Side-chain swaps in a minibinder against a histidine kinase

Target, histidine kinase: MPTPPVRTVAVIDDDRRVLTSLANLLASGGYGTRAYESALDFFSDGHSGLVCVITDLGMRPIDGIQVLDRTVHSDAATPVIIITGKPSEHAEDYYLQRGALGFFRKPVDGDALLDLLDSIA

Starting binder: QNESNYSPAQKRAARRKKDEGNALERWYQGAVEGASGKQREKHRAQFERLDAKLDAKFKKEMAELAKQ

Structure prediction before any mutation:
């Protein structure tokens, strides 16, 4: 039985309800998900084999800006999408200029998120 | 009238569509849980659009597979 490659997205958020919601949304679009409750767990696992990383901003002790910076400057240059639940400390353009592929407020517009992912995969 | 005429590739596509649809249902049920009336309306509209995209993707895939 052939096993086509699964396009896998990492999702990082300390709220398990957000992780579950995003995992279901991504699966509806044909994406696999690797879910992480912290940036430390994500960095420990590495980001090989990913088509994208979706990260919350307001995590501790390592925040989403650090995930953005380390991931977009990695050898694979994996795209990063930012999701935030509250007004961010910086304007959206700040994150885009740092290399983010996209920026969404919670609750995430599922149509827009999947359209963006489909554009790169 | 029955899917026994599907090729192996068409059967795999149908299974993927079923799995993707089930995931969309789970997303929808989670999204509307505890939501207000206006939030539920927005989530219903999102669900309908995503369901239509899923159906369109499946129809396109099946049409391409039928050319083989």
């Amino acid at each position: 039985m052939p096993t086509p490659p699964v396009r896998t997205v990492a999702v990082i958020d300390d709220d398990r309800r957000v992780l579950t919601s995003l995992a279901n949304l991504l699966a509806s679009g044909g994406y696999g998900t690797r879910a992480y409750e912290s940036a430390l767990d994500f960095f420990s696992d590495g980001h090989s084999g990913l088509v994208c990383v979706i990260t919350d901003l307001g995590m501790r002790p390592i925040d989403g800006i650090q995930v953005l910076d380390r991931t977009v400057h990695s050898d694979a240059a994996t795209p990063v999408i930012i999701i935030t639940g509250k007004p961010s400390e910086h304007a959206e353009d700040y994150y885009l200029q740092r290399g983010a592929l996209g920026f969404f407020r919670k609750p995430v517009d599922g149509d827009a998120l999947l359209d963006l992912l489909d554009s790169i995969a | 009238q029955n899917e026994s005429n599907y090729s192996p590739a068409q059967k795999r596509a149908a299974r993927r569509k079923k799995d993707e649809g089930n995931a969309l249902e789970r997303w929808y049920q989670g999204a509307v849980e505890g939501a207000s009336g206006k939030q539920r309306e927005k989530h219903r509209a999102q669900f309908e659009r995503l369901d239509a995209k899923l159906d369109a993707k499946f129809k396109k895939e099946m049409a391409e597979l039928a050319k083989q």

All structures and binding outcomes here were computed by a predictive model, and none was measured.

1. The outcome of swapping E to R at position 20 and R to Q at position 49 was a large predicted loss against the starting binder, which stayed the working design. R20, on the binder's first helix, lay against target S28 and G30 just as E20 had. On the second helix, Q49 gave up R49's salt bridge to target D111. That seemed the likelier cause, and a new bridge from binder K57 to target D118 did not compensate.

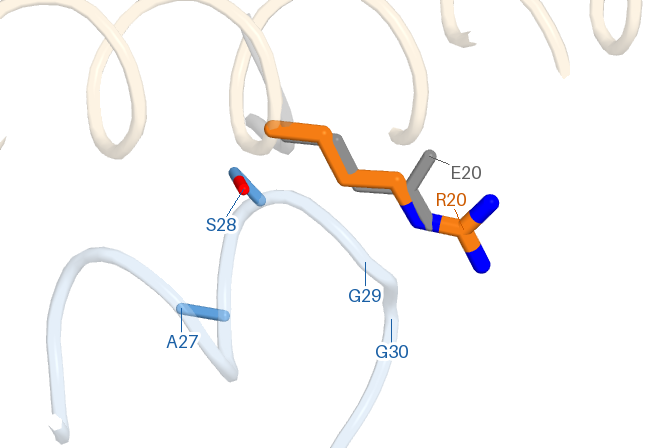
E to R at position 20 near target A27, S28, G29 and G30, with the old side chain gray, the new one orange and target residues blue. Here and below, any dashes link polar atoms that lie close in one sampled model; a bond that most other predictions lack is treated as absent in the text.

2. The short version for A to G at position 23 plus K to A at position 57: much worse predicted binding. A23 had nestled against target A27 and S28, while K57 had only grazed target G29 and G30. The model could not place the variant reliably. Glycine removes a packing methyl group and tends to loosen helices, but either swap could have been responsible.

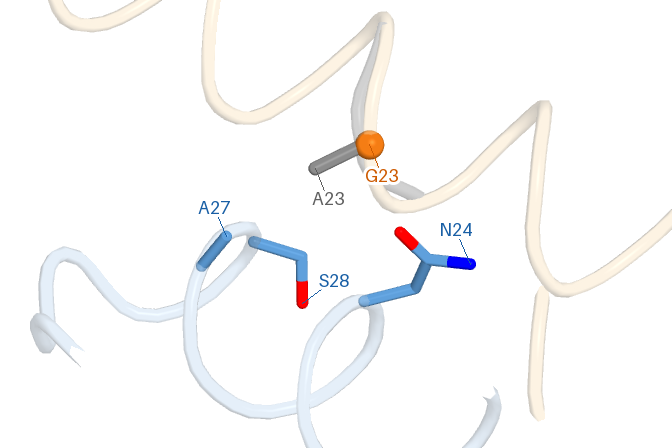
A to G at position 23, overlaid on the earlier pose, with target N24, A27 and S28.

3. What K to E at position 57 did to predicted binding, relative to the working design, was reduce it sharply. No dependable binding arrangement emerged. The lysine's faint contact with target G29 and G30 hardly explained this. Charge may have, since the swap put an acid on a helix facing target D111, D115 and D118.

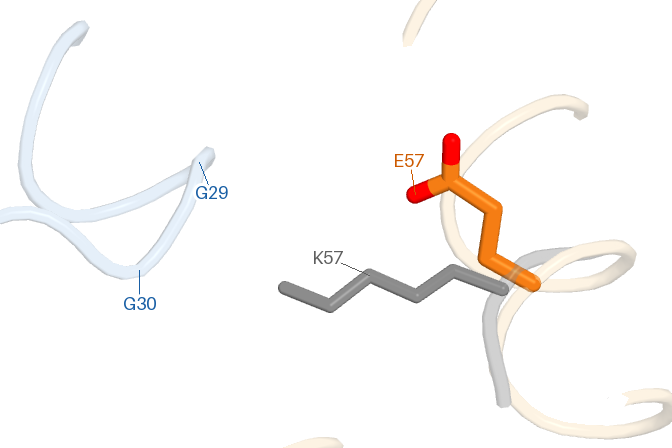
K to E at position 57, overlaid on the earlier pose, with target G29 and G30.

4. Modelled binding after E to R at position 20 and K to G at position 57 was reduced. R20 kept the contacts with target S28 and G30 and added G29, while G57 made no lasting contact. Losing the positive charge at 57 or destabilizing the second helix could have outweighed the extra packing, though R20 itself could not be cleared.

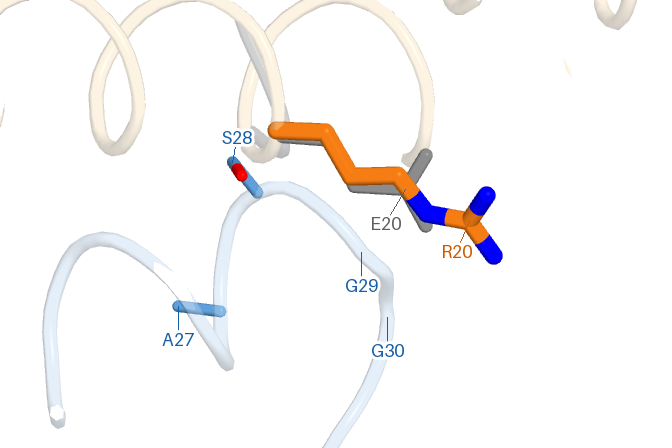
E to R at position 20 beside target A27, S28, G29 and G30.

5. Swapping A to L at position 23 gave a large drop in predicted affinity. The binder no longer settled convincingly on the target. Alanine had sat directly against the target helix at A27 and S28, so I inferred that there was too little room for leucine's branched side chain.

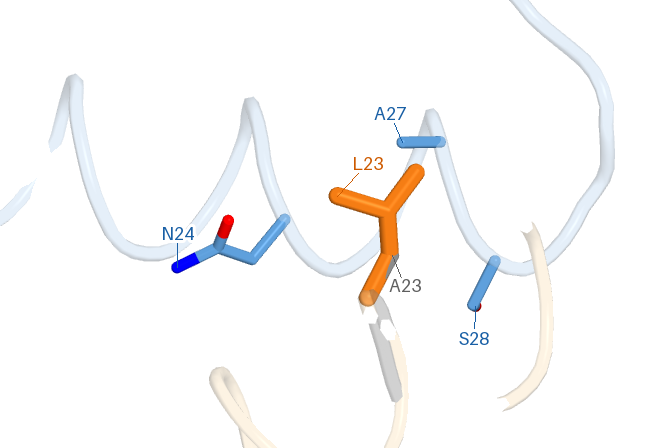
A to L at position 23, overlaid on the earlier pose, with target N24, A27 and S28.

6. With K to Y at position 53 in place, the binder was predicted to fall far short of the working design. K53, on the second helix, had formed a salt bridge with target D115, and the variant's placement was uncertain. A neutral ring cannot supply that charge pairing, which probably mattered among the target's aspartates.

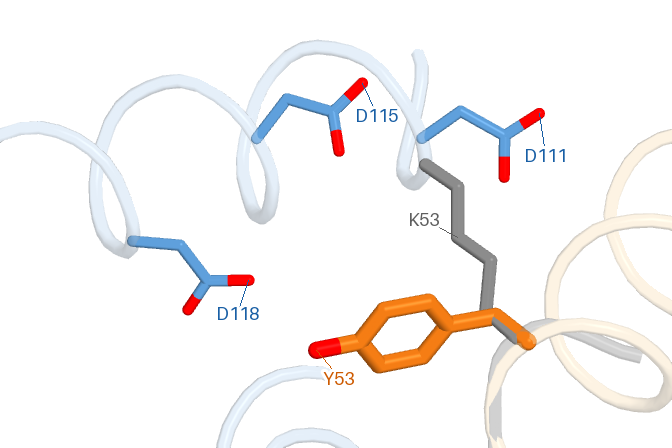
K to Y at position 53, overlaid on the earlier pose, with target D111, D115 and D118.

7. The outcome of Q to M at position 10 was a predicted improvement, and this variant became the working design. Neither residue made a consistent contact with the target from this spot on the first helix, so the contacts did not explain the gain. Methionine suits helices well, but an effect on the binder's own fold was only a guess.

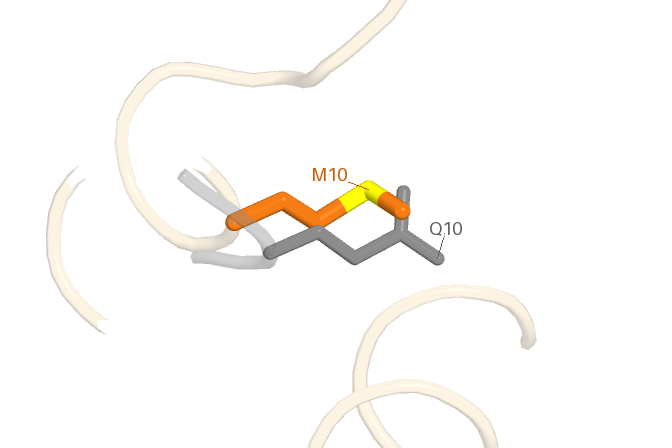
Q to M at position 10, with no target residue near enough to draw.

8. The short version for L to A at position 50 plus L to I at position 54: far weaker predicted binding. Both sat on the second helix, where L50 had rested against target D111 and L54 had just brushed target S28. The variant found no trustworthy fit. Alanine may have left a gap at 50, although the swap at 54 could also have contributed.

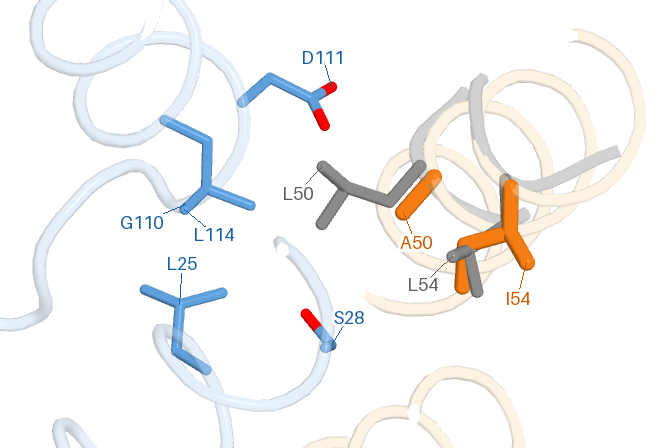
L to A at position 50 and L to I at position 54, with target L25, S28, G110, D111 and L114.

9. What L to E at position 50 did to expected binding was cut it heavily. The model again gave no reliable complex. This swap replaced a hydrophobic side chain lying on target D111 with a negative one, plausibly trading useful packing for repulsion.

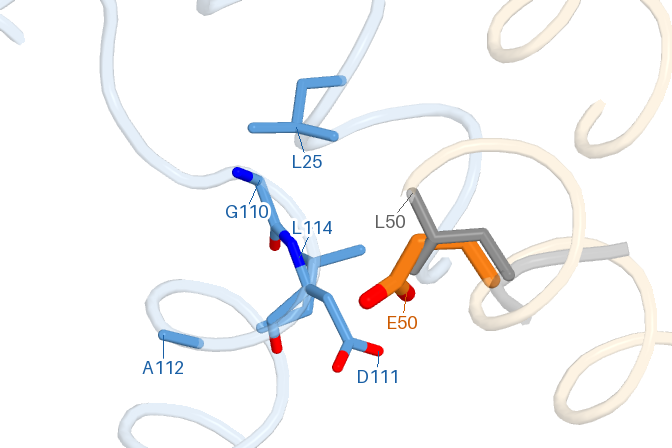
L to E at position 50, overlaid on the earlier pose, with target L25, G110, D111, A112 and L114.

10. Computed binding after L to W at position 24 and L to V at position 54 was greatly reduced. L24, on the first helix, had leaned on target S28, which L54 only skimmed, and the variant could not be positioned with confidence. Tryptophan may have been too bulky, and valine is a poorer helix former than leucine. The two effects could not be separated.

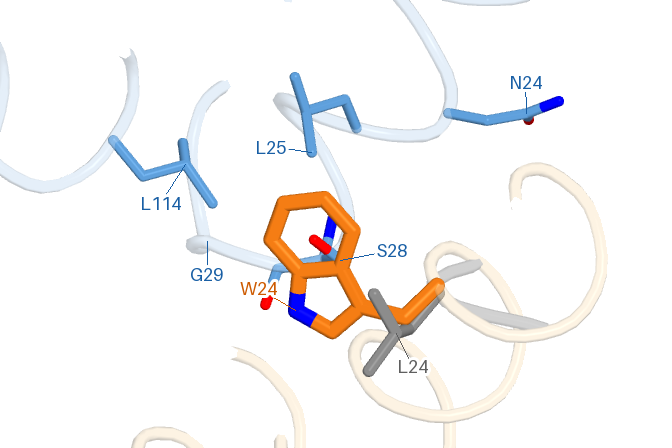
L to W at position 24, overlaid on the earlier pose, with target N24, L25, S28, G29 and L114.

11. Swapping E to Q at position 20 and L to I at position 50 gave a gain in predicted affinity, and both were carried forward. Q20 kept its packing on target S28 and G30 and hydrogen-bonded to the S28 backbone; its amide can donate such a bond, unlike a charged glutamate. I50 stayed on target D111 and also reached the hydrophobic L114. Elsewhere, binder Q46 met target D109 and hydrogen-bonded to the G110 backbone, while binder K57 bridged to target D118. Both helices appeared better seated, but neither swap could claim the credit alone.

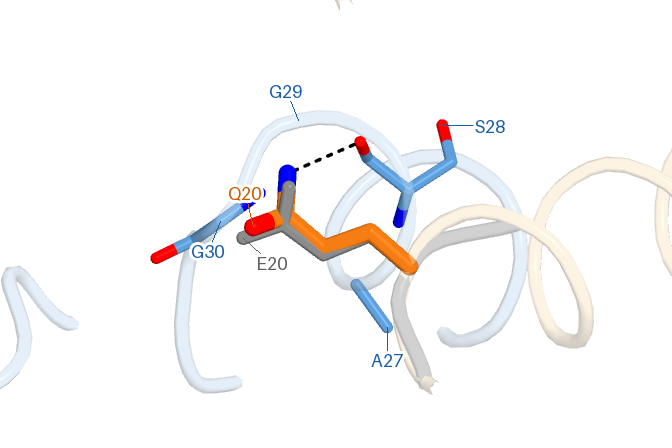
E to Q at position 20 beside target A27, S28, G29 and G30.

12. With H to F at position 43 and D to K at position 55 in place, the binder outperformed the working design in the prediction and replaced it. H43, on the second helix, had hardly reached the target loop at P107 and V108, whereas F43 packed against P107. Aromatic rings often sit well on proline. Position 55 made no stable contact either way, though lysine may have helped by making the binder more positive near an acidic surface. The shares of the two swaps were unknown.

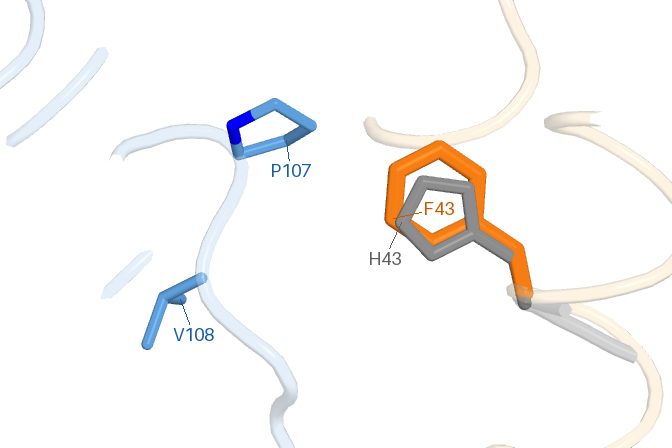
H to F at position 43 beside target P107 and V108.

13. The outcome of R to Y at position 49 and K to N at position 57 was a predicted loss. Y49 lay against target D111 and D115 and hydrogen-bonded to D115, but R49's salt bridge to D111 was gone, as was K57's to target D118. Binder K53 exchanged a bridge to target D111 for one to D118, and binder Q46 gained a hydrogen bond to target D109. The new bonds apparently did not repay the lost positive charge.

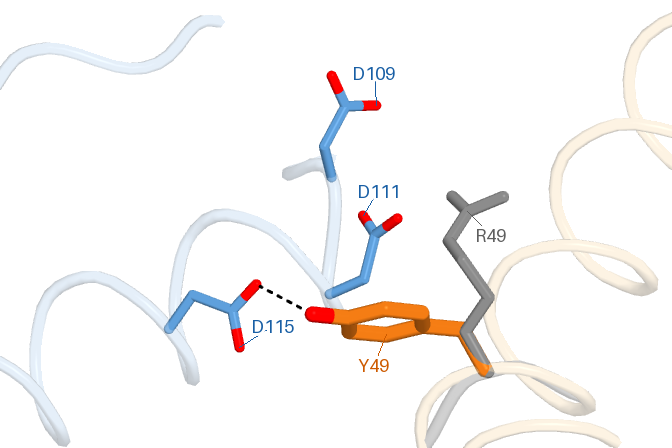
R to Y at position 49 with target D109, D111 and D115.

14. The short version for Q to E at position 46: binding was expected to be much poorer. Q46, on the second helix, had lain against target D109 and D111 and hydrogen-bonded to the G110 backbone. E46 instead brought a negative charge close to D109, and the binder shifted on the target. Since the two side chains are nearly the same shape, repulsion and loss of the amide were the natural suspects.

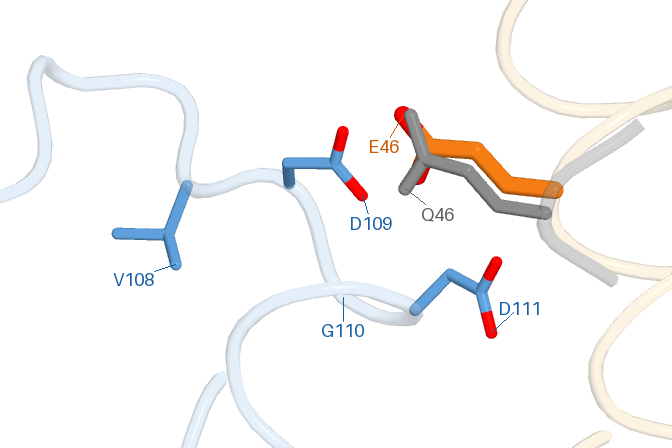
Q to E at position 46 with target V108, D109, G110 and D111.

15. What L to D at position 24 and K to R at position 57 did to modelled binding was lower it severely. No credible docking remained to replace L24's packing on target S28 and K57's bridge to target D118. Arginine preserved the charge at 57, so I suspected the short, charged aspartate in a packing position, though neither swap was tried alone.

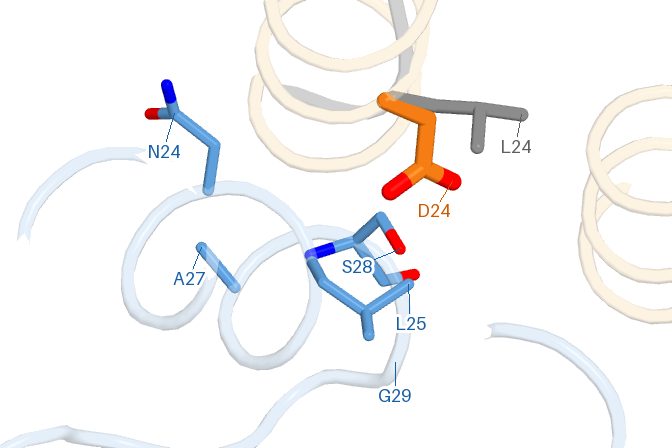
L to D at position 24, overlaid on the earlier pose, with target N24, L25, A27, S28 and G29.

16. Predicted binding after R to I at position 49 and K to P at position 53 was far lower. R49 had bridged to target D111, and K53 to both D111 and D115. Without them the model could not settle on a placement. Neither replacement is charged, and proline may also have kinked the second helix.

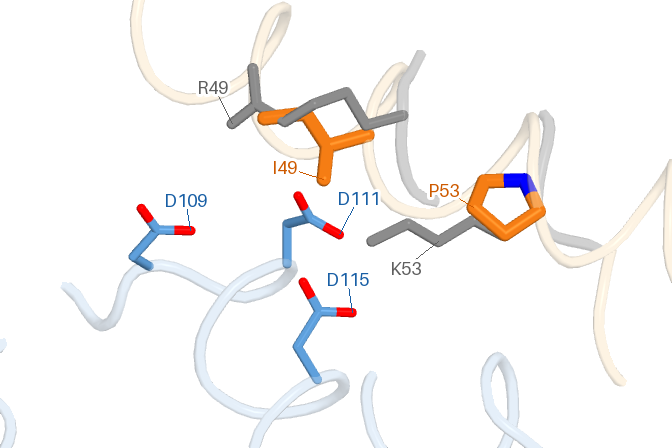
R to I at position 49 and K to P at position 53, overlaid on the earlier pose, with target D109, D111 and D115.

17. Swapping E to Y at position 33 and L to R at position 54 left predicted affinity about level, and the working design stayed as it was. Position 33, in the binder's loop, stayed clear of the target, and R54 skimmed target S28 much as leucine had. Binder I50 picked up target G110, while binder Q20 lost its hydrogen bond to target S28 and its contact with G30. Both swapped sites seemed peripheral, and position 54 evidently did not need a hydrophobic residue in this setting.

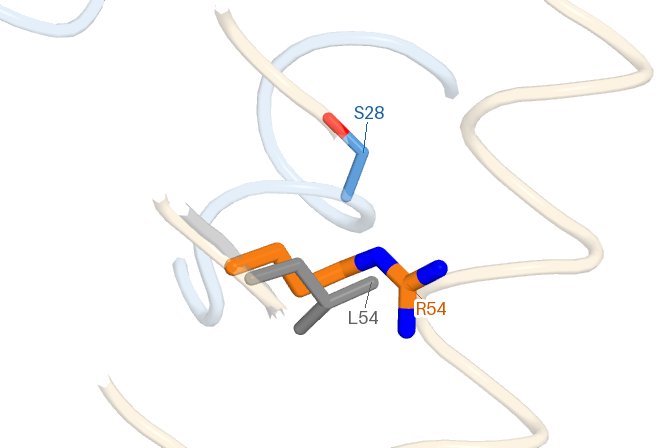
L to R at position 54 beside target S28.

The best design overall came from step 12. It carried Q to M at position 10, E to Q at position 20, H to F at position 43, L to I at position 50 and D to K at position 55. It was predicted to bind far better than the start, with a confidently modelled interface.

Final binder: QNESNYSPAMKRAARRKKDQGNALERWYQGAVEGASGKQREKFRAQFERIDAKLKAKFKKEMAELAKQ

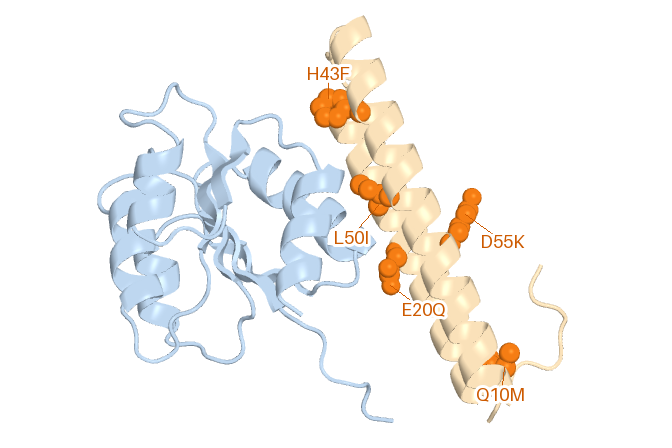
The whole final complex, with the target pale blue, the binder pale orange and side chains differing from the start as orange spheres.

On the binder's first helix, the predictions favored a close fit to the target stretch from N24 to G30. That meant a small alanine at 23, leucine at 24 and glutamine at 20 to bond with the target's S28 backbone. Binder R26 hydrogen-bonded to target N24, and binder W27 lay on target N24 and L25, but neither was varied.

On the second helix, they favored positive side chains at 49, 53 and 57 facing target D111, D115 and D118, and a neutral amide at 46 beside target D109 and G110. Hydrophobic packing came from isoleucine at 50 against target L114 and phenylalanine at 43 against target P107. Those two and Q20 each arrived in a paired swap, so their individual value was less certain. The predictions argued against acids at 46, 50 or 57, extra bulk at 23, and giving up the positive charges that faced the target's aspartates.